# Fitting a nanobody to a DUF1993 protein

A surface that mixes oily side chains with charged and polar ones poses an awkward chemical problem. Covering the oily parts releases water, which is favorable, but any polar group buried along the way needs a new partner. Our target, a DUF1993 domain-containing protein from Halieaceae, offers such a surface, and the binder is a 114-residue nanobody. Everything said here about structures and binding comes from computational prediction, not measurement.

Target sequence: MTISLYEASIPGYLQVLDALGVVMAKGAEHYRARDEDVDTVLEARLHETMLPFSYQVHFVVAHSLGALEGMKAGLFGPPKNLPALDYAGLQAKVADAADTLRGVSEDEVNALAGTSMVFRLSSGDFPFTTEGFLLSFSLPNLHFHATTAYALLRMHGVELGKLDYLGALRTSN

Starting nanobody: QVQLVESGGGLVQAEGSLRLSCLVSGDTFLGDLMGWYRQAPGKQREFVARIAYYDITDYADSVRGRFTISKDNSKKTLYLQMGSLQPEDTAVYYCRLVGRDNYWGQGTQVTVSS

Here is the predicted structure of the unmutated complex.
Amino acid sequence: MTISLYEASIPGYLQVLDALGVVMAKGAEHYRARDEDVDTVLEARLHETMLPFSYQVHFVVAHSLGALEGMKAGLFGPPKNLPALDYAGLQAKVADAADTLRGVSEDEVNALAGTSMVFRLSSGDFPFTTEGFLLSFSLPNLHFHATTAYALLRMHGVELGKLDYLGALRTSN
Amino acid sequence: QVQLVESGGGLVQAEGSLRLSCLVSGDTFLGDLMGWYRQAPGKQREFVARIAYYDITDYADSVRGRFTISKDNSKKTLYLQMGSLQPEDTAVYYCRLVGRDNYWGQGTQVTVSS
């Protein structure tokens, strides 16, 4: 009765990324149908002290594909040189991350279990096991940022429900 | 408890430079967001610059290119390097930390003479 590192990470990453792709596609269609520019959403924030929609989407990728890359490297840090993408560019980034993760082998990920890694900021290094990093830091951030991106679109009038956020459920039957 | 103490304010001529410091005591300097705000006489407090999660920096349009925010965790200090100062930059400058709670410093006066 144990969940592997692969089972704790990749299927859920794909679920969130694919659902965000659908959510963003609905966002683009909503703005197009109203003759409005969806790129105005890029700078929208839930609060002045929260990052705008564009960064929320970047960080969904950082805490999915980027988290896997960090576990492989033994090092996770601030994403550097984030490109100034428009909405369509962000859609492509999400899709590309999902495509990359679909190609990841179960054995490759499970070989990382129990290994040490560092979360590095300019302010210092924070040691983790891969499981500690995934479960206590990266997965909570993934859902925080994905929920924030979803909420920004929904509060701006995009017709979204809870099932759009959840995406494809992995039912037992 | 978190305490924020600003320093480095003063009187400076237009086009001059100042460096503000904000010493953080108490909880970790690793809060979610740190920044500088300012309040000119008779005006509302306004955003100046911030370092957010992942060391992402953001600036008000009025200071972009002239001001630089940075931090030094070993000294638990946030900095604001202010260049090309103009009289309209005259204000009390406040350090802010947004973590588990919102914390403000006491402010430091910056006066830019023409």
């Amino acid at each position: 009765m144990t969940i592997s590192l692969y089972e704790a990470s990749i299927p859920g990453y794909l679920q969130v990324l694919d659902a965000l792709g659908v959510v963003m596609a609905k966002g683009a269609e909503h703005y197009r149908a109203r003759d409005e520019d969806v790129d105005t959403v890029l700078e929208a924030r839930l609060h002045e002290t929260m990052l705008p929609f564009s960064y929320q989407v970047h960080f969904v990728v950082a805490h999915s594909l980027g988290a896997l890359e960090g576990m492989k490297a033994g090092l996770f840090g601030p994403p550097k040189n984030l490109p100034a993408l428009d909405y369509a560019g962000l859609q492509a980034k999400v899709a590309d991350a999902a495509d990359t993760l679909r190609g990841v082998s179960e054995d490759e990920v499970n070989a990382l279990a129990g290994t040490s890694m560092v979360f590095r900021l300019s302010s210092g290094d924070f040691p983790f096991t891969t499981e500690g990093f995934l479960l206590s830091f990266s997965l909570p951030n993934l859902h925080f940022h994905a929920t924030t991106a979803y909420a920004l679109l929904r509060m701006h009038g995009v017709e979204l429900g809870k099932l759009d956020y959840l995406g494809a459920l992995r039912t037992s039957n | 408890q978190v305490q924020l103490v600003e320093s480095g304010g003063g009187l400076v001529q237009a086009e001059g430079s100042l460096r503000l410091s904000c010493l953080v005591s108490g909880d970790t300097f690793l809060g979610d967001l740190m920044g500088w705000y300012r309040q000119a006489p008779g005006k509302q407090r306004e955003f100046v610059a911030r370092i957010a999660y992942y060391d992402i920096t953001d600036y008000a349009d009025s200071v972009r290119g002239r001001f630089t925010i940075s931090k030094d965790n070993s000294k638990k200090t946030l900095y604001l390097q202010m260049g090309s100062l103009q009289p309209e930059d005259t204000a009390v400058y406040y350090c802010r930390l947004v973590g588990r709670d919102n914390y403000w410093g006491q402010g430091t006066q910056v006066t830019v003479s023409s």

Residues are numbered sequentially along each chain, not by an antibody scheme. In the starting model, the binder's CDR2 lies against the target's L51, Y55, F59 and H63, while binder side chains pair with the target's charged R45 and E48. Each variant is built on the best design so far and compared with it.

## CDR3 and CDR1

For the V98->S variant, binding probably deteriorates. The binder's V98, in CDR3, only grazes the target's T49, yet with serine the complex has no dependable predicted pose. So faint a contact hardly explains the loss, and valine stays.

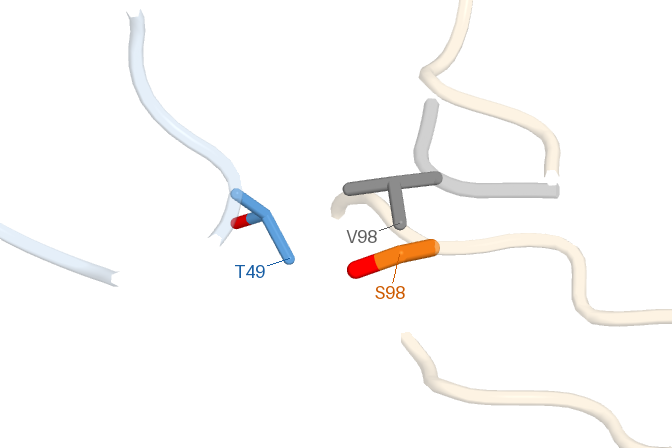
V98->S near the target's T49, with the old side chain gray, the new one orange and target residues blue, as in all the close-ups. The close-ups each come from a single predicted structure, whose polar contacts are dashed; the discussion ignores those that don't recur across predictions.

The L30->G/R96->D variant is probably a worse binder. In CDR1, L30 rests against the target's F126, and in CDR3, R96 forms a salt bridge with the target's E48. The variant cannot be placed reliably. Glycine removes a hydrophobic side chain and aspartate would face a like charge, so either could be responsible.

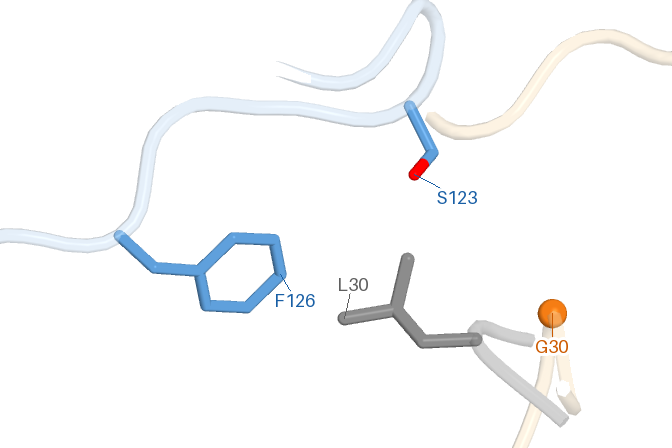
L30->G with the target's S123 and F126, the variant overlaid on the earlier design's pose.

## CDR2 and the target's loops and helices

With R50->K, we'd expect weaker binding than the starting design's. The binder's R50 hydrogen-bonds to the backbone of the target's E48, despite lying near the positive R45. Lysine keeps the charge but leaves the pose uncertain, suggesting that arginine's reach and broad hydrogen-bonding tip matter.

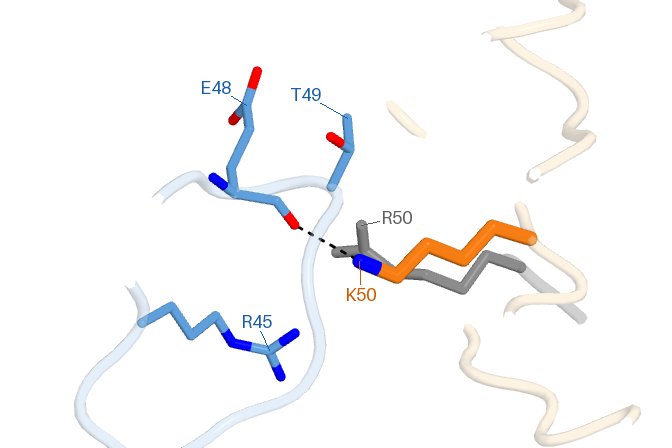
R50->K beside the target's R45, E48 and T49.

Bearing Y53->F/Y54->R, the nanobody is predicted to bind less strongly. Its Y53 leans on the target's F59, while Y54 nestles among F59, H63, P78, P79 and F119 and hydrogen-bonds to H63. No convincing arrangement emerges for the variant. Putting a charge in that largely nonpolar niche looks costly, but the two replacements cannot be separated.

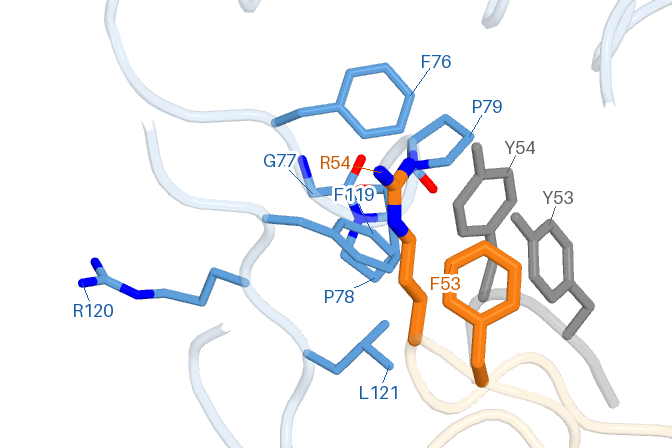
Y53->F/Y54->R overlaid on the earlier design's pose, with target residues including P78, P79 and F119.

Y53->D is worth a look, because it improves predicted binding. Aspartate gives up the ring's contact with the target's F59 and merely brushes L51, while the binder's R50 gains packing against the target's T49. Perhaps a smaller side chain lets CDR2 settle more comfortably. This becomes the best design so far.

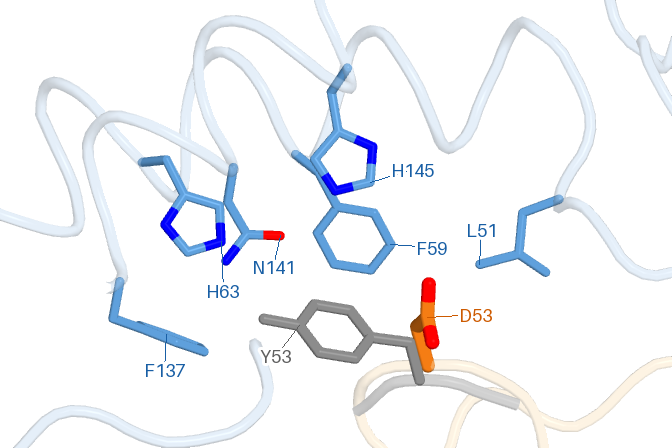
Y53->D with the target's L51, F59, H63, F137, N141 and H145.

Set against that design, D55->M comes out far worse in the predictions. The binder's D55 hydrogen-bonds to S122 in a target loop, and with methionine the pose becomes unreliable. A long, greasy side chain is presumably a poor substitute for a short hydrogen-bond acceptor.

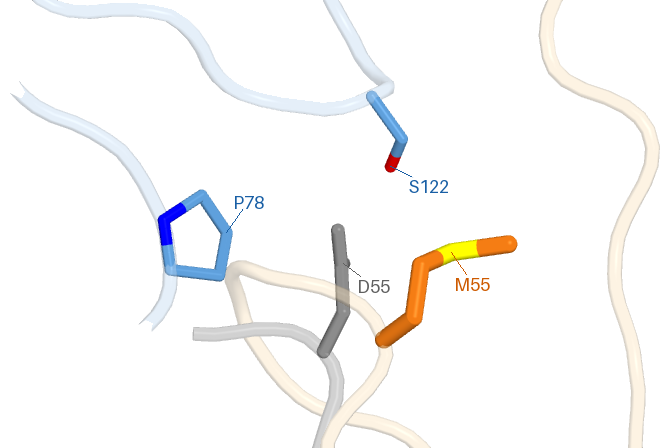
D55->M near the target's P78 and S122, the variant superimposed on the earlier design's pose.

For the D58->E variant, binding probably improves. Both acids form a salt bridge with the target's R45, but glutamate reaches one carbon farther. The binder's R50 stops packing against the target's T49, and both R50 and R96 now make salt bridges with the target's E48. The extra length may let these charges line up better. E58 is carried forward alongside D53.

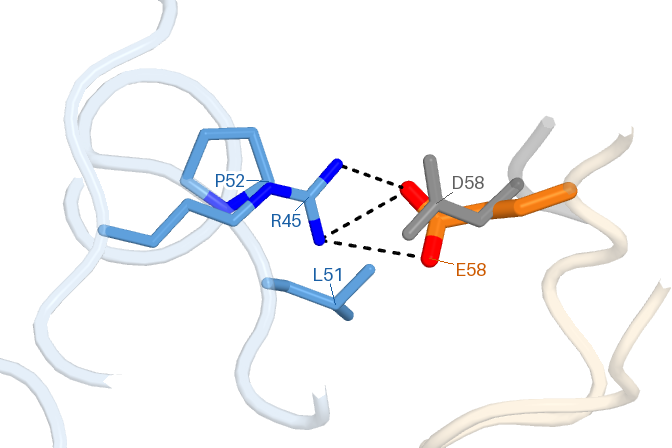
D58->E beside the target's R45, L51 and P52.

The R50->W/D55->H variant is probably a much worse binder. In the best design so far, R50 holds the target's E48 by both side chain and backbone, and D55 does the same with S122. The variant has no trustworthy pose. Bulky rings plausibly disrupt these polar attachments, though neither replacement can be blamed alone.

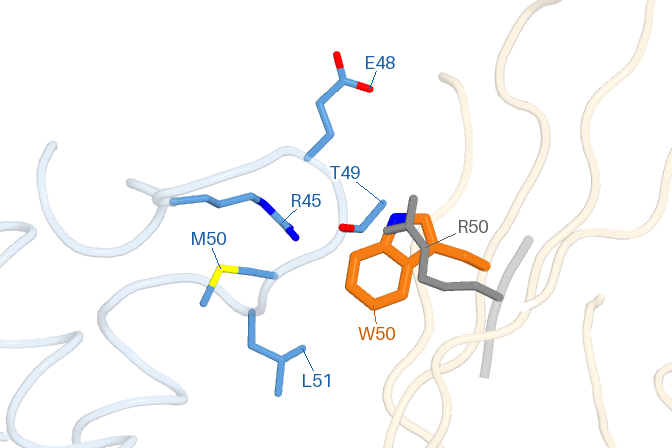
R50->W with the target's R45, E48, T49, M50 and L51.

With D53->S, we'd expect binding on par with the best design so far. Serine, like aspartate, only skims the target's L51. This suggests that the earlier gain owed more to a small, polar side chain than to negative charge. D53 is retained.

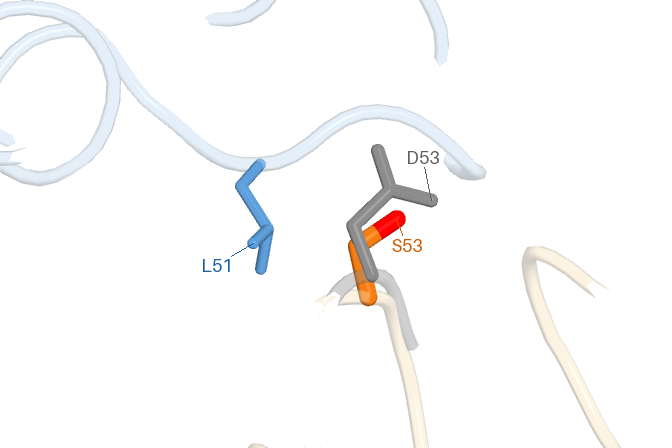
D53->S next to the target's L51.

Bearing D53->K, the nanobody is predicted to bind far less strongly. The light touch on the target's L51 gives way to an unresolved pose. Since aspartate and serine both fare better than tyrosine or lysine, size may be the limit here, and positive charge could add to the penalty.

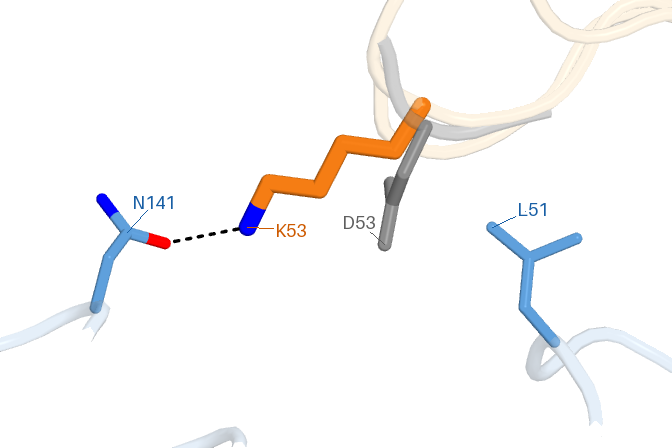
D53->K with the target's L51 and N141.

## CDR1 and the charged edge

G31->F is worth a look, as it improves modelled binding. Neither glycine nor phenylalanine at this CDR1 position touches the target consistently, so contacts do not explain the gain. Replacing a flexible glycine might steady the loop, but that is conjecture. F31 joins the best design so far.

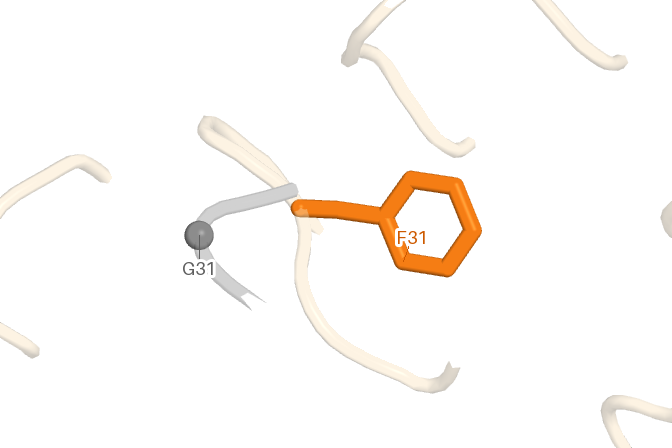
G31->F, with no target residue close enough to be drawn.

Compared with that design, E58->L is predicted to be far worse. Leucine cannot reproduce glutamate's salt bridge with the target's R45, and the binder no longer docks convincingly. With both acids making that bridge, the likely requirement is negative charge, which may also offset the closeness of the binder's R50 to R45.

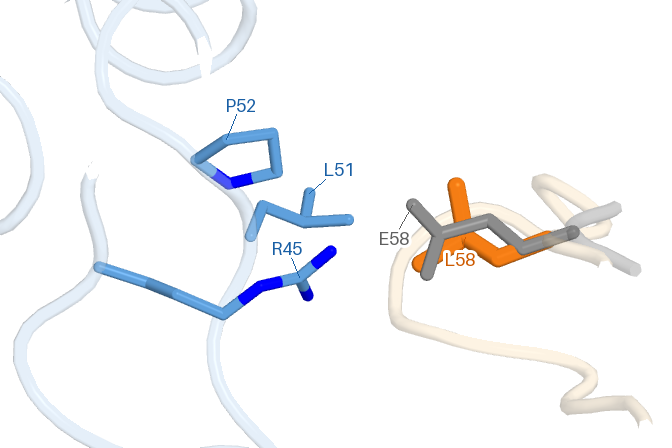
E58->L beside the target's R45, L51 and P52.

For the L30->I/T57->I variant, binding probably improves. Isoleucine at 30 lies against the target's F126, as leucine did, while position 57 in CDR2 makes no lasting target contact before or after. A subtly better fit or a firmer loop could be responsible, but neither replacement is isolated. Both are kept.

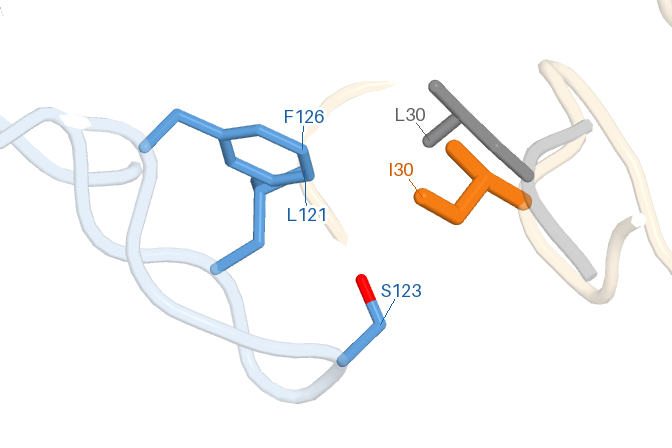
L30->I with the target's L121, S123 and F126.

## Loop positions off the contact surface

N102->D is probably a neutral change. Neither the amide nor the acid at this CDR3 position engages the target steadily, so the new charge seemingly has little to attract or repel. N102 remains.

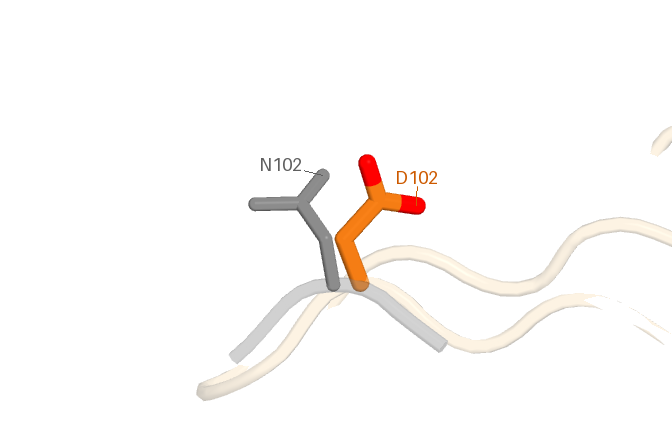
N102->D, with no target residue near enough to show.

With M34->L, we'd expect binding to match the best design so far. Neither side chain at this CDR1 position has a regular target contact. The binder's I30 loses its packing against the target's F126 without an evident cost, hinting that this contact is secondary. M34 stays.

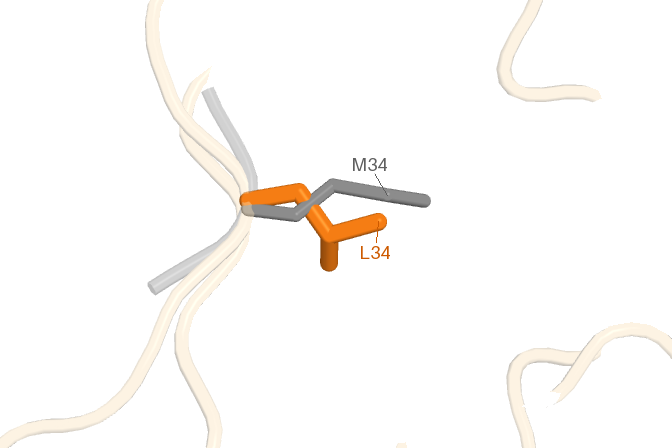
M34->L, with no target residue within drawing range.

## The whole interface

The best design overall carries L30->I/G31->F/Y53->D/T57->I/D58->E. Its predicted binding is far better than the starting nanobody's, although the modelled interface is only moderately confident.

Final nanobody: QVQLVESGGGLVQAEGSLRLSCLVSGDTFIFDLMGWYRQAPGKQREFVARIADYDIIEYADSVRGRFTISKDNSKKTLYLQMGSLQPEDTAVYYCRLVGRDNYWGQGTQVTVSS

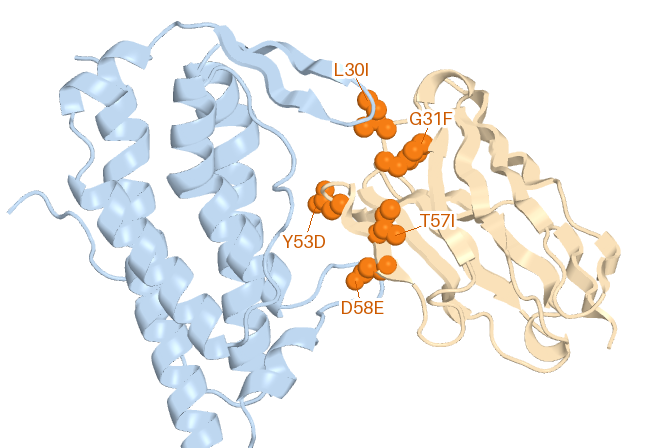
The final complex, with the target pale blue, the binder pale orange and side chains that differ from the start as orange spheres.

## What this target wants

The predictions favor a hydrophobic center held by specific polar partners, mostly from CDR2. The binder's Y54 ends up against the target's F59, H63 and H145, hydrogen-bonding to H63, N141 and H145, a role suited to a ring with a polar tip. Nonpolar A52 and I56 cover the target's L51, with I56 also reaching Y55 and F59. In CDR1, L33 meets the target's T49 and I30 meets F126. Of these binder positions, none was changed on its own, so their case rests mainly on modelled contacts.

Around that center, the models favor an acid at binder position 58, preferably glutamate, for the target's R45. They favor arginines at 50 and 96 for the target's E48, which the framework's Y37 also hydrogen-bonds. A short acceptor, D55, suits the target's S122, supported by the framework's K71 and N73.

Position 53 does best small and polar, and V98 and F31 are favored for reasons the contacts leave open. The predictions argue against lysine at 50 or 53, and against trading the acids at 55 and 58 for hydrophobic side chains.